Student: The target is a bacterial DUF3127 domain-containing protein: MQITGKLHAIFETKQITERFQKREFVVETAENPSYPQMVLFQLTGDRCQNIDPYKLGDNVTVEFNVRGREWQSPSGEIKYFNSLDAWTVTSDSDSATEQPTFEAEMPWPENEDVPF

The starting minibinder is: SKIAVEKAFNGFLDMVRSGDEEKLRLLVEAIEYEFPDDDLGDRFQNFYYDIQRRGIRGEDKVREEFMKFLRKLSRRKRRRFIYLMVDFFRRVQ

Predicted starting complex, target first:
């Protein structure tokens, strides 16, 4: 899926595990100029760098997947959470220069054991 | 090592007692990232909510259930999962 709009907000990268980092950003949609929508996207892993070439106010095109998940709270209430998982961010006025993606697969420690 | 299992357990126990849903959501996302095309994220989420529904809060009972969950995993998947949890709880406070 694809959307074009103005880059409204860029949040700090959160390092969740060694290999899993997350970065959120917001695009103001241009689909209806009288009725703008603030759309939250996330970048994960090595893709977190894909927003680095851009600044707030830039017109960008985002390619993304929709992900959804059902959650049951401890009280038994069922909640739904959606995420828009971006994988490319480009600009109409210039070619986005992808930074080299390093294959930084950190080896799991083989000397750590489990009691089983 | 037993140290890794104990660290993973202590982080899990704290999460059970706090009821921190945002931390659980982040941990499930990390599991899905590390184990793509695997139902471990769903199984862990269901396990957590089972503990919550049953009102299990005591350290010994939570440990018993946690070890039972780990034993259902293959040895290689269990090792990877334990180290993932240790890494997660170290970074996400």
């Amino acid at each position: 899926m694809q959307i074009t709009g103005k880059l409204h907000a860029i949040f700090e990268t959160k390092q969740i595990t060694e290999r899993f980092q997350k970065r959120e950003f917001v695009v103001e949609t241009a689909e209806n100029p009288s009725y703008p929508q603030m759309v939250l996207f996330q970048l994960t892993g090595d893709r977190c760098q894909n927003i680095d070439p851009y600044k707030l106010g830039d017109n960008v095109t985002v390619e993304f997947n929709v992900r959804g998940r059902e959650w049951q709270s401890p009280s038994g209430e069922i909640k739904y959470f959606n995420s828009l998982d971006a994988w490319t961010v480009t600009s109409d006025s210039d070619s986005a220069t992808e930074q080299p993606t390093f294959e930084a697969e950190m080896p799991w420690p083989e000397n750590e054991d489990v009691p089983f | 090592s037993k140290i890794a299992v104990e660290k993973a357990f202590n982080g899990f126990l704290d999460m059970v007692r706090s009821g921190d849903e945002e931390k659980l959501r982040l941990l499930v996302e990390a599991i899905e990232y590390e184990f793509p095309d695997d139902d471990l994220g769903d199984r862990f989420q269901n396990f957590y909510y089972d503990i919550q529904r049953r009102g299990i809060r005591g350290e010994d009972k939570v440990r018993e259930e946690f070890m039972k969950f780990l034993r259902k995993l293959s040895r290689r998947k269990r090792r990877r999962f334990i180290y993932l949890m240790v890494d997660f709880f170290r970074r996400v406070q």

How does it sit?

Tutor: All structures and outcomes here are computed, not measured. Binder helices 2 and 3 meet the target's strand around R69 and W71, while helices 2 and 5 meet its loop from I16 to F20. The binder also touches the target's C-terminal tail. Each mutant is compared with the parent, the best design so far.

Student: What about L to V at position 26 with E to A at position 29?

Tutor: That mutant ranks lower. In helix 2, V26 still touches target I16, and A29 target F20, but the salt bridge to target K22 disappears. That is a plausible cost, though neither mutation is isolated.

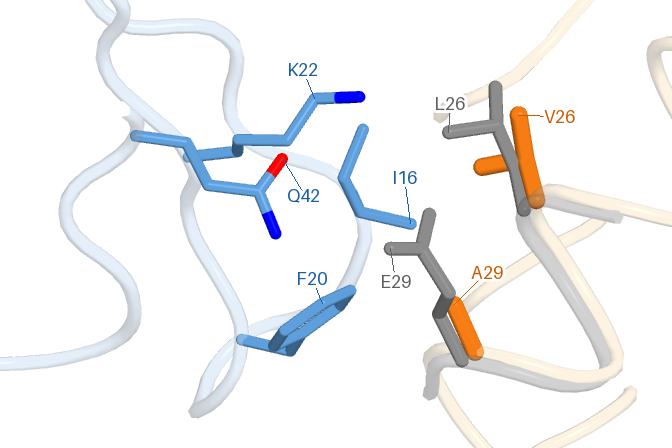
Mutations to V26 and A29 near target I16, F20 and K22, with old side chains gray, new ones orange and target residues blue. Only one of the repeated predictions is pictured each time, with dashes for its possible hydrogen bonds; some don't hold up in repeat predictions, and the text doesn't count them.

Student: R to F at position 78 with Y to M at position 83?

Tutor: The ranking barely moves, so the parent stays. Both helix 5 positions let go of the target's tail at W108, E112 and F116, suggesting those contacts contribute little.

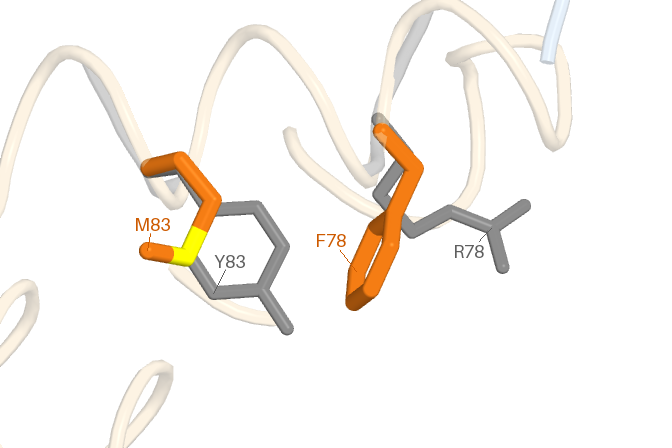
Mutations to F78 and M83, with no target residue close enough to draw.

Student: E to I at position 22 with L to Y at position 84?

Tutor: This pair underperforms in silico. Position 22 loses only a glancing contact with target K14. Binder L84 rests against target T17, which tyrosine merely grazes, so looser packing may contribute.

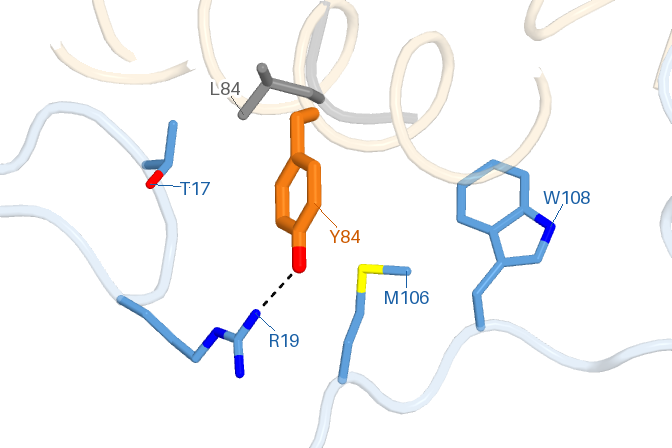
The mutation to Y84 near target T17 and R19.

Student: R to T at position 53 with D to R at position 87?

Tutor: It ranks far lower. Binder R53 hydrogen-bonds to target Q72, and binder D87 to the backbone of target E18. Losing these bonds may matter, but the mutant cannot be placed reliably.

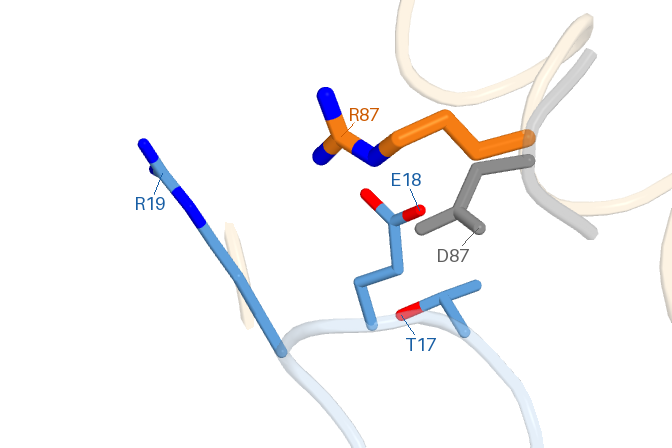
The mutation to R87 near target T17, E18 and R19.

Student: E to D at position 32 with Y to F at position 48?

Tutor: This outperforms the parent in silico, and both mutations carry forward. The shorter acid keeps its salt bridge to target R69 and drops the one to R67. Neither ring at position 48 touches the target steadily, so the contacts leave the gain unexplained.

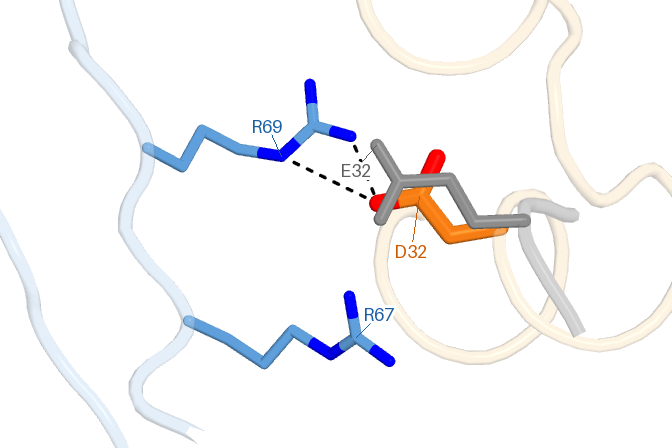
The mutation to D32 near target R67 and R69.

Student: Y to M at position 33 with D to E at position 42?

Tutor: Together they are expected to hurt. Binder Y33 covers target R19, F20 and G45, whereas methionine reaches only F20. The longer acid at 42 loses its salt bridge to target R69, suggesting that charge alone is insufficient.

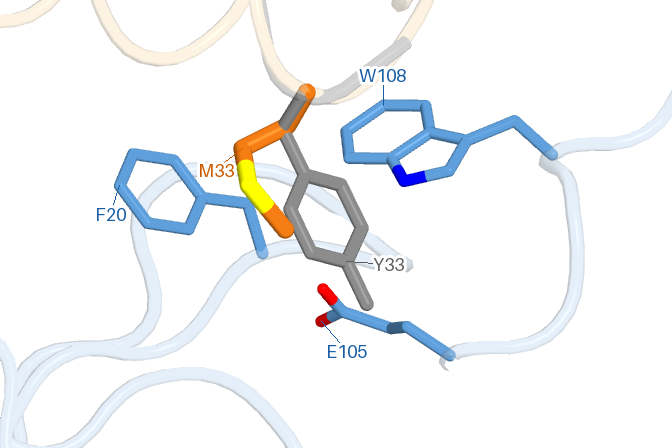
The mutation to M33 near target F20, E105 and W108.

Student: D to L at position 87 with F to T at position 88?

Tutor: The mutant underperforms badly in silico. It has no dependable pose. In the parent, these helix 5 residues hold target I16 to E18, so removing a hydrogen-bonding group and an aromatic ring may release that loop.

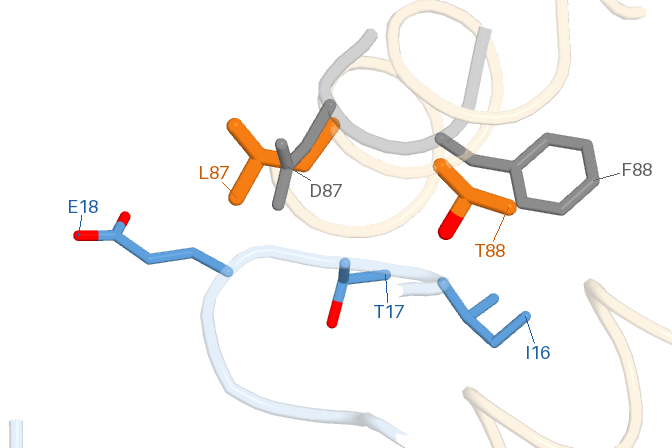
Mutations to L87 and T88 near target I16, T17 and E18.

Student: Y to K at position 49 alone?

Tutor: It ranks about level and is not kept. The helix 3 tyrosine lies along target W71 through P74, while lysine touches only Q72. The ring seems dispensable.

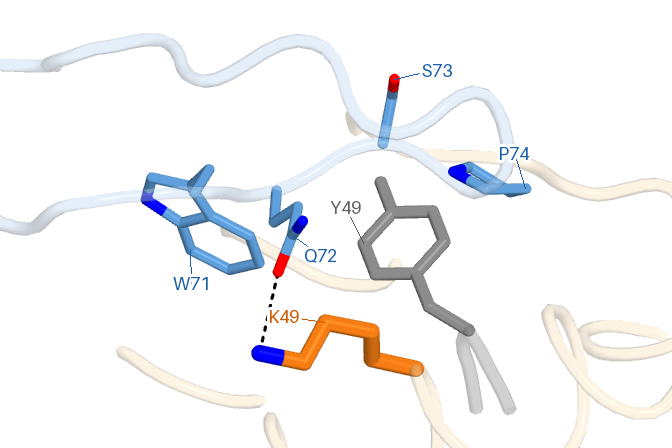
The mutation to K49 near target W71 through P74.

Student: L to T at position 24?

Tutor: That ranks higher and becomes the parent. Both side chains touch target W71, and binder E34 gains a hydrogen bond to target T17. Perhaps the smaller residue lets helix 2 settle differently.

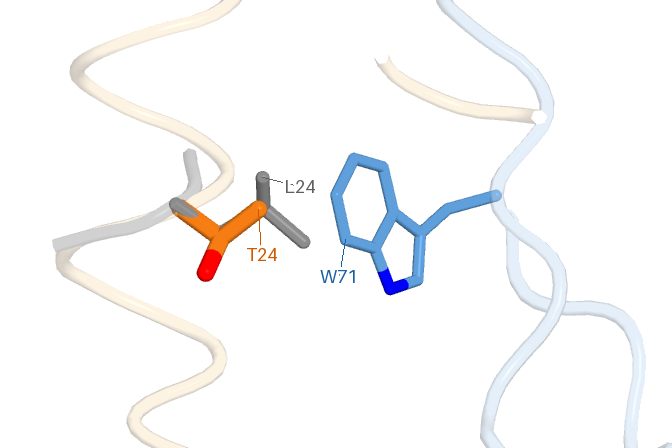
The mutation to T24 beside target W71.

Student: E to P at position 34 with V to M at position 92?

Tutor: This ranks lower. Proline loses the hydrogen bond to target T17 and may distort helix 2, where neighboring Y33 leaves target G45. Methionine adds target K14 to its I16 contact, apparently without compensating.

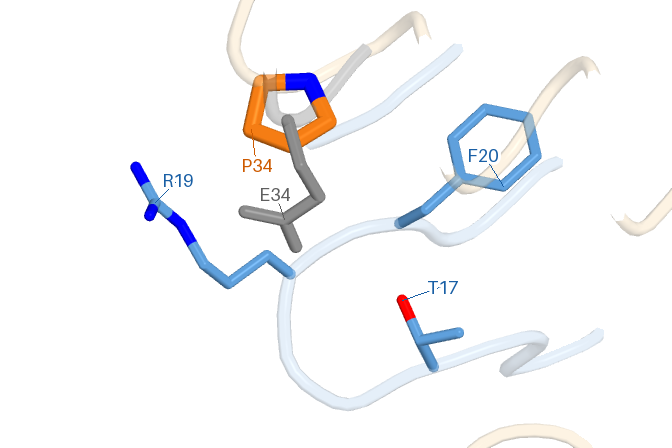
The mutation to P34 near target T17, R19 and F20.

Student: Y to S at position 33 with Q to M at position 52?

Tutor: In silico, it underperforms. Serine keeps target F20 but loses R19 and G45, and binder E34 loses its bond to target T17. Position 52 still touches target P74, making the missing ring the likelier cause.

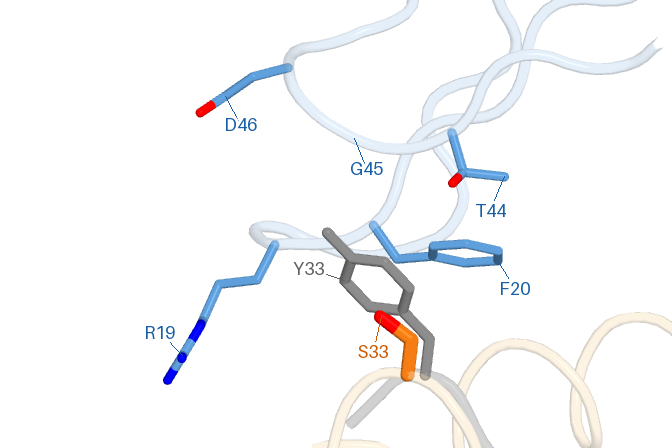
The mutation to S33 near target R19, F20 and G45.

Student: E to F at position 34 with F to D at position 88?

Tutor: Those are expected to hurt greatly. No trustworthy pose emerges. The parent's E34 bonds to target T17, and its F88 covers target I16 and T17. A charge against that isoleucine could be costly, though either mutation may be responsible.

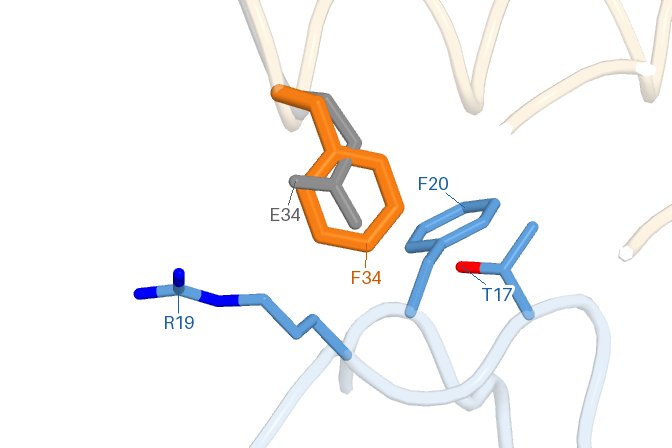
The mutation to F34, overlaid on the parent's pose, near target T17, R19 and F20.

Student: R to K at position 25 with L to F at position 84?

Tutor: It is essentially a tie, and the parent stays. Lysine lies against target W71 and F81 as arginine does, and phenylalanine preserves leucine's contact with target T17.

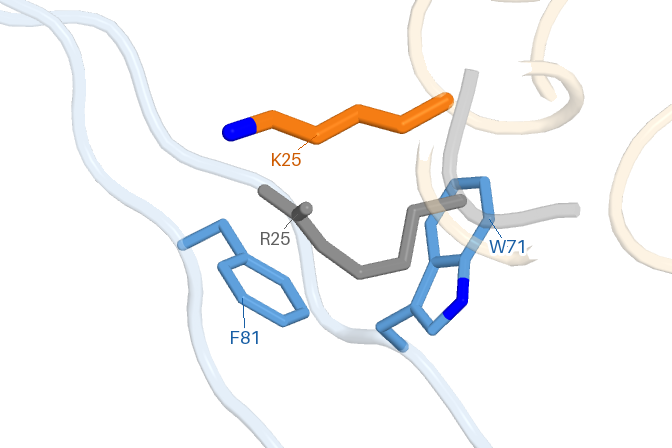
The mutation to K25 near target W71 and F81.

Student: Q to F at position 45?

Tutor: The mutant ranks lower. This helix 3 glutamine hydrogen-bonds to target R69 and the backbone of E70. Phenylalanine touches both but can make neither bond, so the site appears to prefer a polar partner.

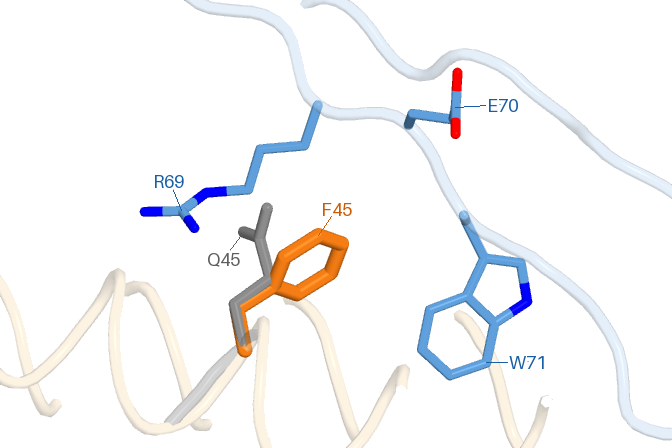
The mutation to F45 near target R69, E70 and W71.

Student: L to V at position 26 with G to Y at position 41?

Tutor: That underperforms in silico. Valine retains target I16. Tyrosine presses against target R69, which glycine only skims, and binder V28, D42 and Q45 lose interactions with that arginine. Crowding is plausible, although both mutants carrying V26 rank lower.

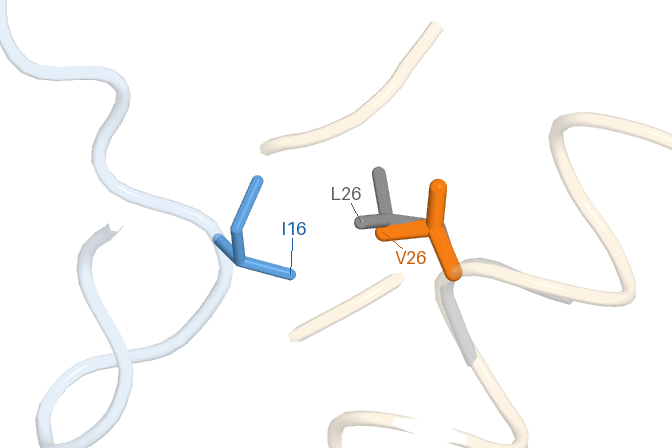
The mutation to V26 beside target I16.

Student: E to L at position 29 with Y to L at position 49?

Tutor: This one ranks much lower. Binder L29 keeps target F20 but cannot form the salt bridge to K22. Binder L49 keeps target Q72 and loses S73, and binder E34 loses its bond to target T17. The missing charge is again a suspect.

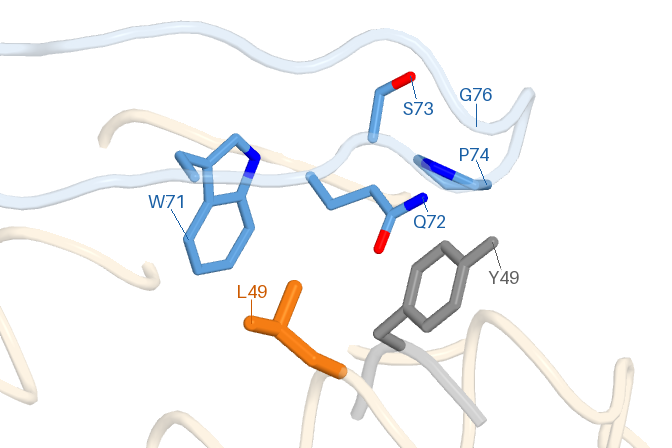
The mutation to L49 near target W71, Q72 and S73.

Student: R to N at position 25 with Y to L at position 49?

Tutor: The pair is expected to help, and both mutations join the parent. Asparagine keeps contact with target W71 and F81 and adds a hydrogen bond to W71. Binder F48 and L49 now reach that tryptophan, while binder E21 and E22 reach target F81. A closer fit around both rings may explain the gain, but neither mutation earns sole credit.

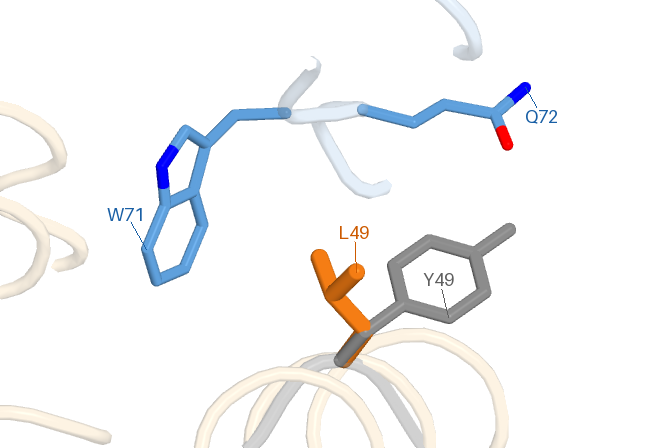
The mutation to L49 near target W71 and Q72.

Student: E to Q at position 29?

Tutor: It ranks lower. Glutamine is similar in size and still touches target F20, but lacks the salt bridge to K22. This single mutation is the clearest sign that the charge matters.

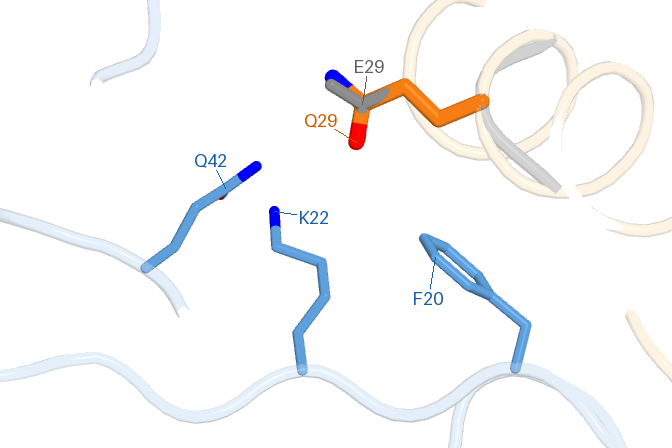
The mutation to Q29 near target F20, K22 and Q42.

Student: V to A at position 28 with D to E at position 42?

Tutor: They are expected to hurt. Alanine still touches target R69 and W71, while binder E42 again loses the salt bridge to R69. The extra methylene may misplace its charge.

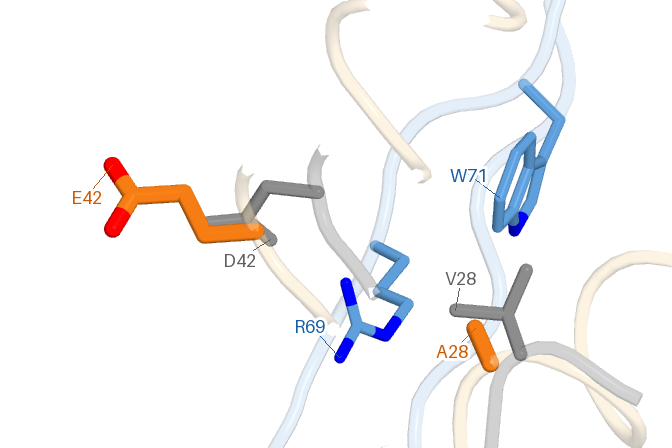
Mutations to A28 and E42 near target R69 and W71.

Student: Which design comes out best?

Tutor: The one carrying T24, N25, D32, F48 and L49, which ranks far higher than the start and has a confidently predicted interface: SKIAVEKAFNGFLDMVRSGDEEKTNLLVEAIDYEFPDDDLGDRFQNFFLDIQRRGIRGEDKVREEFMKFLRKLSRRKRRRFIYLMVDFFRRVQ

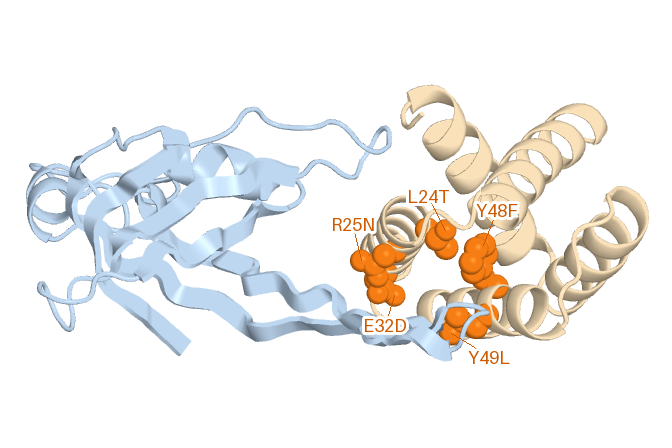
The final complex, with the target pale blue, the binder pale orange and mutated side chains as orange spheres.

Student: So what does this target want from a binder?

Tutor: The predictions favor an acid at binder position 29 facing target K22, with short acids at 32 and 42 and a hydrogen-bonding glutamine at 45 around target R69. Near target W71 and F81, they favor compact polar residues at 24 and 25, with hydrophobic ones at 48 and 49 against the tryptophan. Along the target's I16 to F20 loop, they favor aromatics at 33 and 88 and hydrogen-bonding partners at 34 and 87. Preferences drawn from paired mutations are less certain.

The target's tail appears dispensable. The predictions argue against neutralizing position 29, lengthening 42, adding bulk at 41, putting proline at 34, or stripping the rings and hydrogen bonds that hold the target's loop.